Substitutions in a minibinder against a putative uridine kinase

The target, a putative uridine kinase from Nyssomyia neivai: MHQDWLVIGISGATCSGKTTLATGLRDRLASDPARRTIGCVEVINQDDYFLPEEHPQHQHIDHLGHINWDILTALDMERMCIDVDTILNQPTQACANVLIIEGFLVFNHPYLVEICNPKFHVHVPYEIASARRRTRTYSPPDYTGYFETCVWPMYEKHFQEIKDRTDIRLLNGALASEKCLDYVCDILKQYL

The starting minibinder, 64 residues long: MLSEIEKFYERFKESRGALLIYYFLKENKDGKYDEEKIERFAKPLKGNPEAKEAFLEIAKRIFQ

In silico complex, binder last:
Amino acid sequence: MHQDWLVIGISGATCSGKTTLATGLRDRLASDPARRTIGCVEVINQDDYFLPEEHPQHQHIDHLGHINWDILTALDMERMCIDVDTILNQPTQACANVLIIEGFLVFNHPYLVEICNPKFHVHVPYEIASARRRTRTYSPPDYTGYFETCVWPMYEKHFQEIKDRTDIRLLNGALASEKCLDYVCDILKQYL
Amino acid sequence: MLSEIEKFYERFKESRGALLIYYFLKENKDGKYDEEKIERFAKPLKGNPEAKEAFLEIAKRIFQ
């Protein structure tokens, strides 16, 4: 872990509110004059690292004939990790700096899971995630059944990989996003 | 008792990029030699020529 960086990991199901939590946290940390001096507050969003649709690395869903977007191999994780390393090695001021790493598979990656402390995971029940997904616009659009046959089963598989870690704080993504943010900020008092 | 990868990290753990390279080597140790991938991961070590050379030598030995 590099000195002068607090590395906060935020993971969670699709449509769980994890991105809203991450941007809200960045905004609160940037505007808090009552704490010790915070230098940079940076956010890296794993969603910015999806490989292009035509990339030969993609795995396909045998029964549906479409790309599986919900696995680590759908992402340029090497570029993401190099970008993280670059931020952590920037010349630093004498103040604390904060990096927020947000994504649906952050803690499933061995480098990312080691460098994040603290760690938060936003979970929601299937029905809530499904309902929220129907109100969002994607490019390319979801084909019929993609959420039920790929997105959620892959989420469950990946959640099983991390659920027993004692260093991940579980958050209820069914609550208003402000409540999750207040809880995270309370926890961060011991880090800042 | 440390492997080549562990010895690399112990020697260079204070260098920029060393933790990242450590995990790259561990995750890919059974893979084939991929020059493009190795060059991408050599970039974090550009500020430490000694570490960069050590990484490249290890990659040549462990990737076939």

The site is a largely helical surface of the target, where C81, I82, P110 and Y111 offer nonpolar contacts among the acidic D76, E78, D85 and E114. Helix 2 of the binder meets it with L19, L20, Y23 and E27, helix 3 adds K37, R40 and F41, and the binder's R16 reaches from a loop to target N89. All structures and outcomes here come from computation rather than measurement.

Each variant is made from the best design so far, called the baseline, and compared with it.

Variant 1. Is the E27->A variant expected to hold onto the target as well as the starting design does? Prediction: Yes, about as well. E27, on binder helix 2, rests against target P110, whereas the short alanine makes no lasting contact with the target. Losing both that contact and the negative charge costs little, which suggests that glutamate adds little overall here. The starting design remains the baseline.

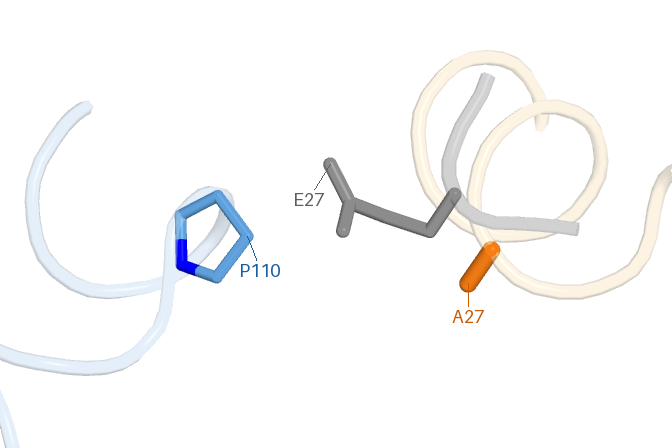
E27->A beside target P110, with the old side chain in gray, the new one in orange and the target in blue. These views use one predicted model apiece and draw its polar contacts as dashes; a bond that most other predictions lack is treated as absent in the text.

Variant 2. Does E27->R weaken or strengthen predicted binding to the target? Prediction: It weakens it. The glutamate against target P110 gives way to a longer, positively charged side chain, and the binder can no longer be placed reliably on the target. Since alanine is tolerated, the trouble probably lies in arginine's charge or bulk and not in the loss of glutamate. E27 stays.

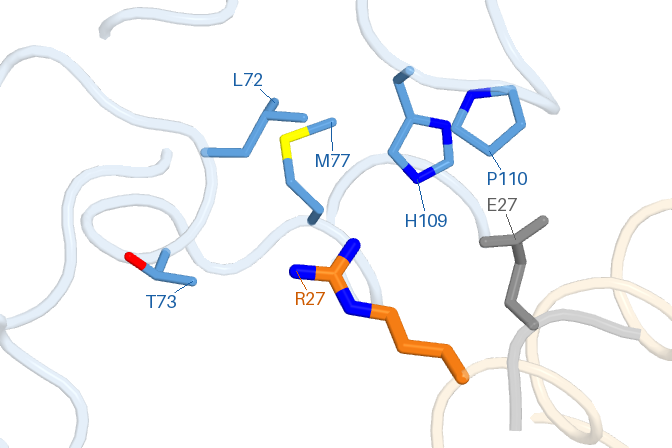
E27->R with target L72, T73, M77, H109 and P110.

Variant 3. True or false: R16->Y makes the design a weaker binder in the model. Prediction: True, it becomes weaker. The binder's loop residue R16 lies against target N89, but with tyrosine the modelled complex is too uncertain to show new contacts. A flexible side chain rich in hydrogen bond donors may suit this polar spot better than a rigid ring does. The substitution is dropped.

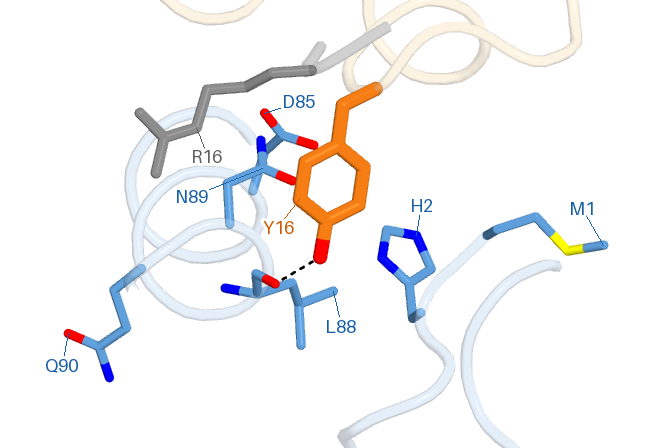
R16->Y with target M1, H2, D85, L88, N89 and Q90.

Variant 4. L20->F: keep or toss, binding-wise? Prediction: Toss; computed binding worsens. L20 on binder helix 2 sits in the middle of the site, among target C81, I82, D85 and Y111. Phenylalanine is also hydrophobic, yet it leaves the binder without a well-defined position. A likely reading is that the space fits a branched leucine and cannot easily take a larger, flat ring.

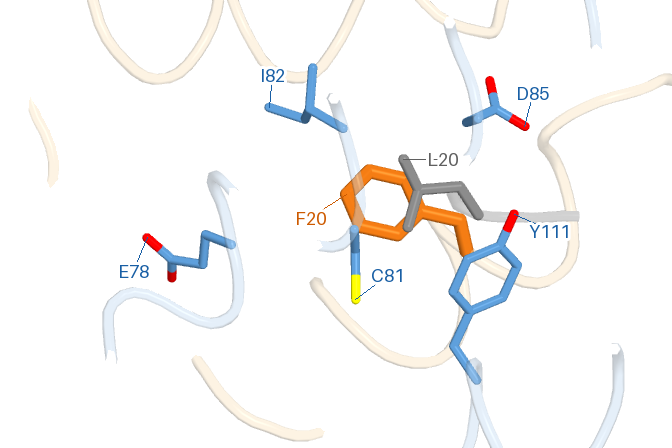
L20->F among target E78, C81, I82, D85 and Y111.

Variant 5. Would you say Y23->I pushes the predicted affinity up or down? Prediction: Neither direction, it seems. Y23 on binder helix 2 lies across target P110, Y111 and E114. Isoleucine keeps P110 and Y111 but loses E114, while elsewhere binder P44 settles against target D85. An aromatic ring appears dispensable if the nonpolar packing survives, although the added contact may offset a loss. The baseline keeps Y23.

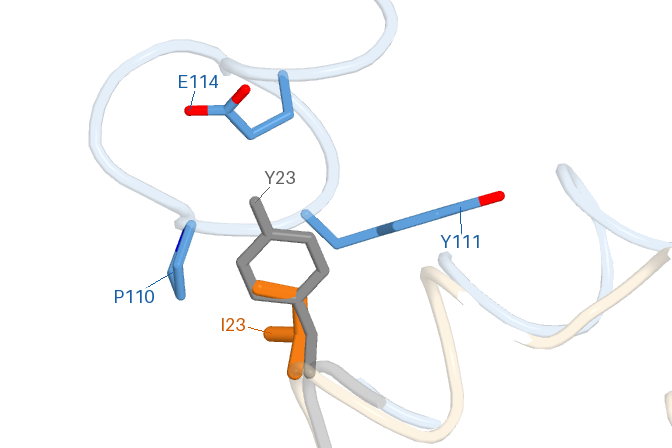
Y23->I next to target P110, Y111 and E114.

Variant 6. Is the Y23->K variant expected to grip the target as well as the baseline does? Prediction: No, it holds on less well. Tyrosine covers target P110, Y111 and E114, whereas lysine yields no trustworthy arrangement of the two proteins. Lysine could in principle pair with E114, but its charged tip is probably a poor partner for the rings of P110 and Y111, which the nonpolar isoleucine still contacts. Y23 stays.

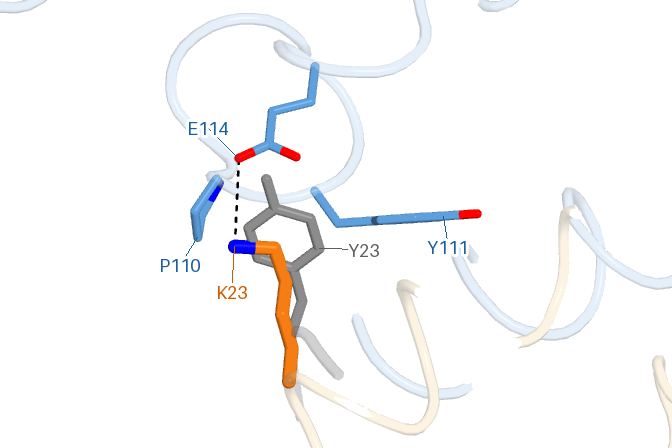
Y23->K next to target P110, Y111 and E114.

Variant 7. Does R16->L weaken or strengthen modelled binding? Prediction: It weakens it. Leucine replaces the loop arginine that touches target N89, and the binder's placement becomes uncertain. An aromatic and an aliphatic replacement have now both fallen short, so arginine's reach or charge plausibly matters, though its contact with N89 does not reveal which. R16 is retained.

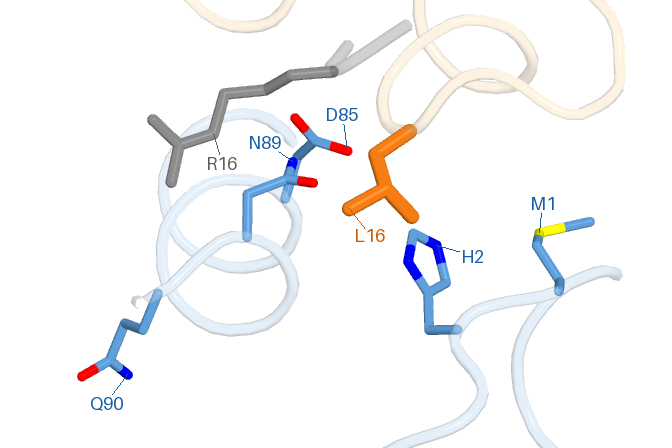
R16->L with target M1, H2, D85, N89 and Q90.

Variant 8. True or false: L19->A is expected to make the design a weaker binder. Prediction: True, it becomes weaker. L19 on binder helix 2 leans on target Y111. With only a methyl group left there, no dependable picture of the complex emerges. The likely cost is the hydrophobic cover that leucine gives the tyrosine ring. The baseline is unchanged.

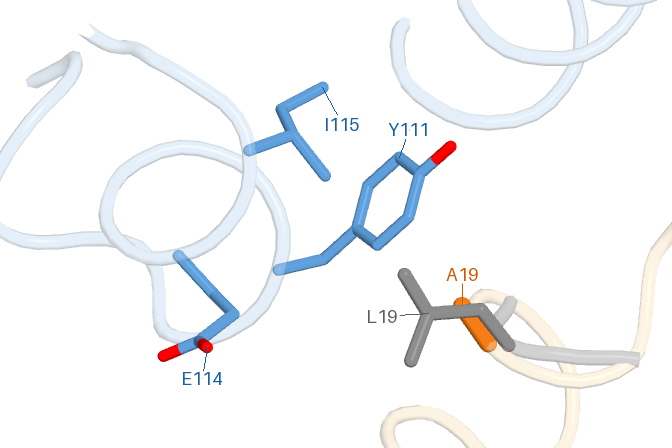
L19->A facing target Y111, E114 and I115.

Variant 9. E27->M: keep or toss, as far as binding goes? Prediction: Keep; computed binding improves. Where glutamate touches only target P110, methionine lies against both P110 and the neighboring loop residue H109. Its flexible, uncharged side chain seems well suited to spreading over these two rings, something alanine is too short to do. The design with M27 becomes the baseline.

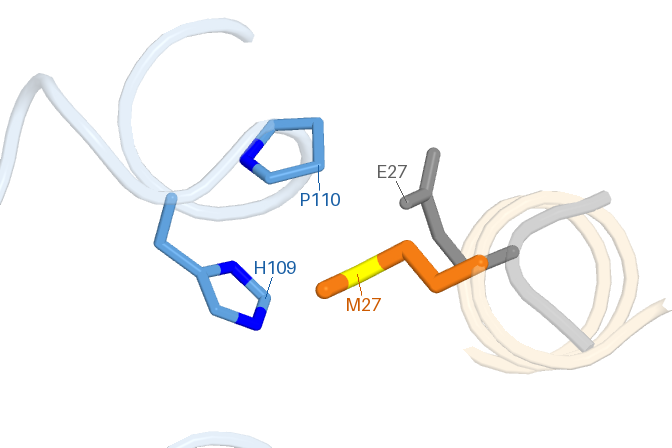
E27->M beside target H109 and P110.

Variant 10. In your view, does L19->P move the predicted affinity up or down? Prediction: Down, and by a lot. The leucine that meets target Y111 is gone, and the binder has no convincing position on the target. Proline also lacks the backbone NH needed for helical hydrogen bonding, so it may distort binder helix 2, which carries much of the interface. L19 stays.

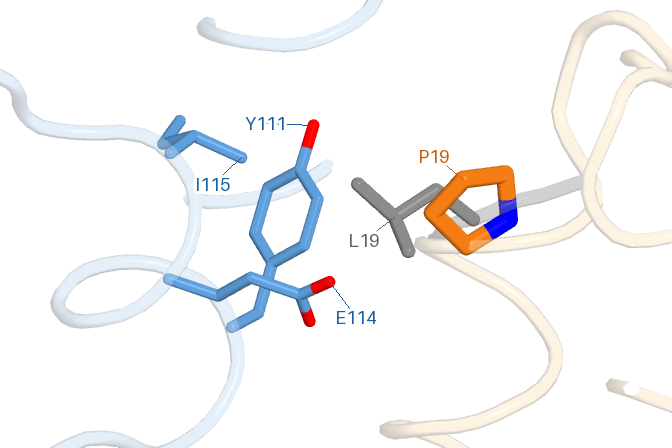
L19->P facing target Y111, E114 and I115.

Variant 11. Does the M27->K variant still hold onto the target as well as before in the model? Prediction: No, it holds on far less well. Methionine's packing against target H109 and P110 gives way to a complex too uncertain to read. Lysine is similarly long and flexible, which points to its charge as the problem. Together with the arginine result, this suggests that the patch disfavors a positive side chain. M27 stays.

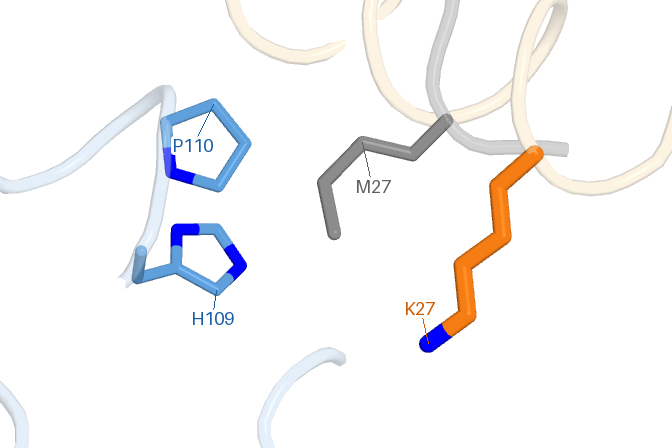
M27->K beside target H109 and P110.

Variant 12. Does P44->V weaken or strengthen predicted binding? Prediction: It strengthens it greatly. P44 on binder helix 3 only grazes target D85, and valine brushes both I82 and D85. Such light contacts do not explain so large a gain. One possibility is that removing proline lets helix 3 form more regularly, while valine adds a little nonpolar surface near I82. V44 joins M27 in the baseline.

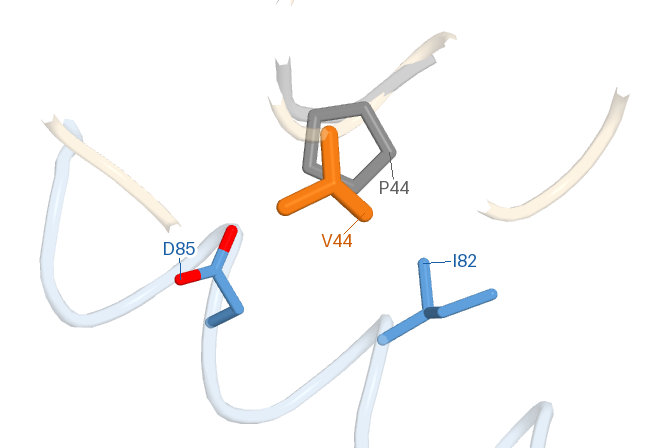
P44->V near target I82 and D85.

Variant 13. True or false: K37->R makes the design a weaker binder in the model. Prediction: False, it becomes a stronger one. K37 on binder helix 3 both lies against target E78 and forms a salt bridge with it. Arginine keeps the bridge without the packing, and binder R40 loses its own salt bridge to target D76. These losses do not account for an improvement, but arginine's broad guanidinium group may pair more favorably with the E78 carboxylate. R37 is carried forward with M27 and V44.

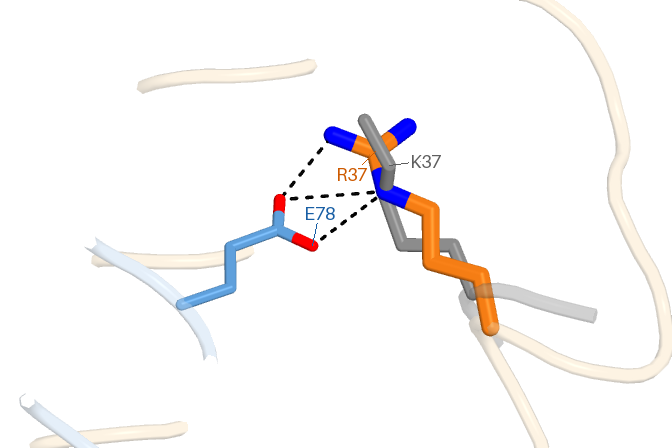
K37->R opposite target E78.

Variant 14. Y23->F: keep or toss, binding-wise? Prediction: Either; computed binding is essentially unaffected. Phenylalanine meets target P110, Y111 and E114 just as tyrosine does, so the hydroxyl appears unimportant. Nearby, binder L19 loses a contact with target E114 that it makes in the current baseline, at no evident net cost. With nothing gained, Y23 remains.

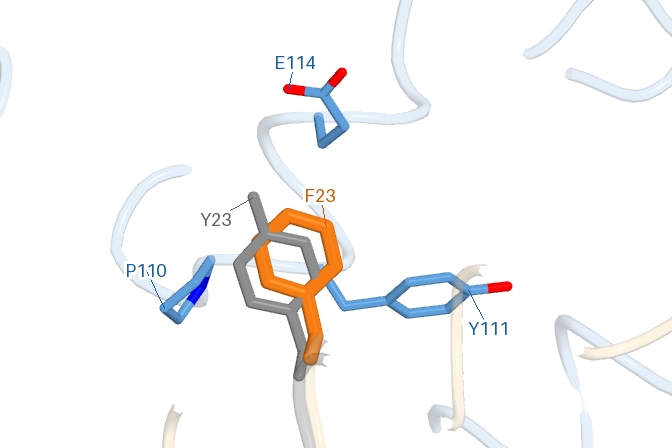
Y23->F next to target P110, Y111 and E114.

Variant 15. What is your opinion: does F41->Y push the modelled affinity up or down? Prediction: Neither way, it seems. In the baseline, F41 on binder helix 3 rests on target E78 and I82, and tyrosine does the same. Binder R16 also picks up a contact with target M1. The shared ring probably does the work at this position, with the hydroxyl merely tolerated. F41 stays.

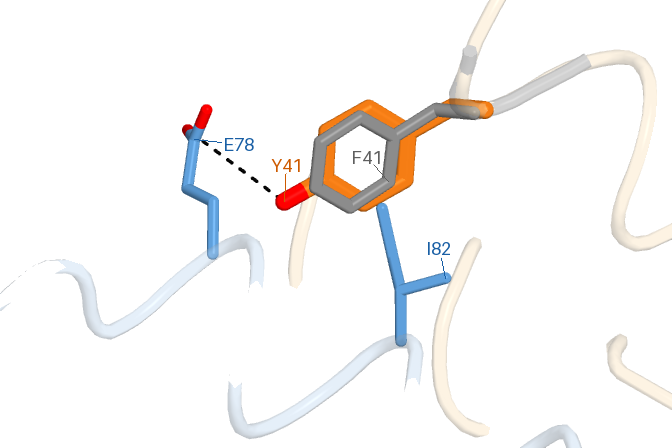
F41->Y against target E78 and I82.

Variant 16. With M27, R37 and V44 now in the binder, is the L19->A variant expected to hold on as well as the baseline? Prediction: No, it holds on less well. Leucine here contacts target Y111 and E114, while alanine only skims Y111. The same substitution also sets back the starting design, which supports the idea that this position needs enough reach to cover the tyrosine, even after gains elsewhere. L19 is retained.

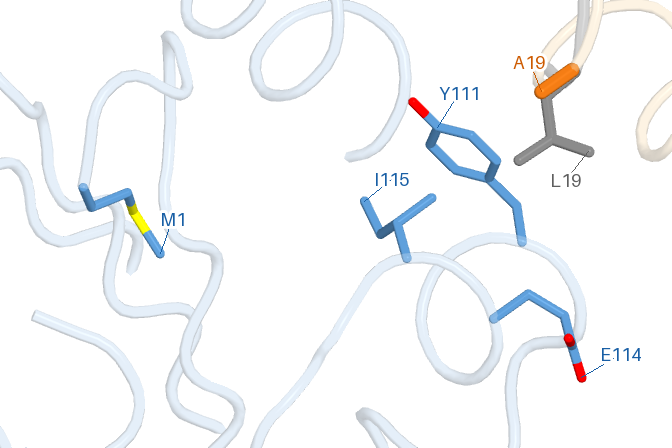
L19->A with target M1, Y111, E114 and I115.

The best design overall carries E27->M/K37->R/P44->V. It is predicted to bind far better than the starting design, and its interface is modelled with confidence.

Its sequence: MLSEIEKFYERFKESRGALLIYYFLKMNKDGKYDEERIERFAKVLKGNPEAKEAFLEIAKRIFQ

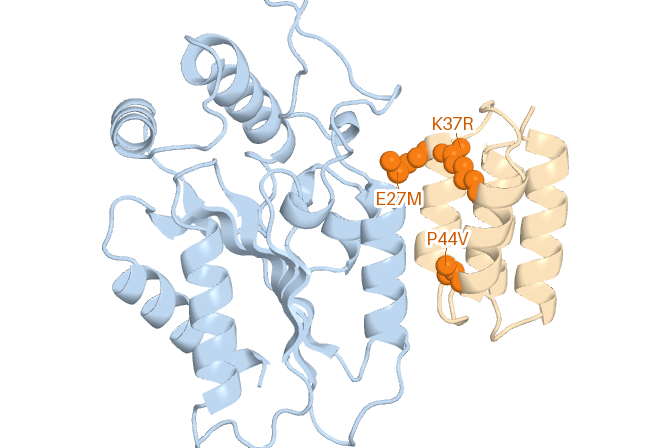
The whole final complex, with the target in pale blue, the binder in pale orange and the side chains of E27->M/K37->R/P44->V as orange spheres.

What does this target want from a binder? The predictions favor a largely nonpolar face on binder helix 2. Leucine at 20 fits among target C81, I82, D85 and Y111, and leucine at 19 covers target Y111 and E114. Position 23 accepts tyrosine, phenylalanine or isoleucine against target P110 and Y111. At 27, methionine does best of the residues tried, reaching target H109 as well as P110.

On binder helix 3, the predictions favor arginine at 37 to pair with target E78, either phenylalanine or tyrosine at 41 over target E78 and I82, and valine in place of proline at 44, despite its light contact. Binder R40 also rests on target I82 in the final design, though it is never varied. In the binder's loop, arginine at 16 is preferred beside target N89.

The predictions argue against lysine at 23, a positive charge at 27, the bulkier phenylalanine at 20, tyrosine or leucine at 16, alanine at 19, and proline at the helical positions 19 and 44.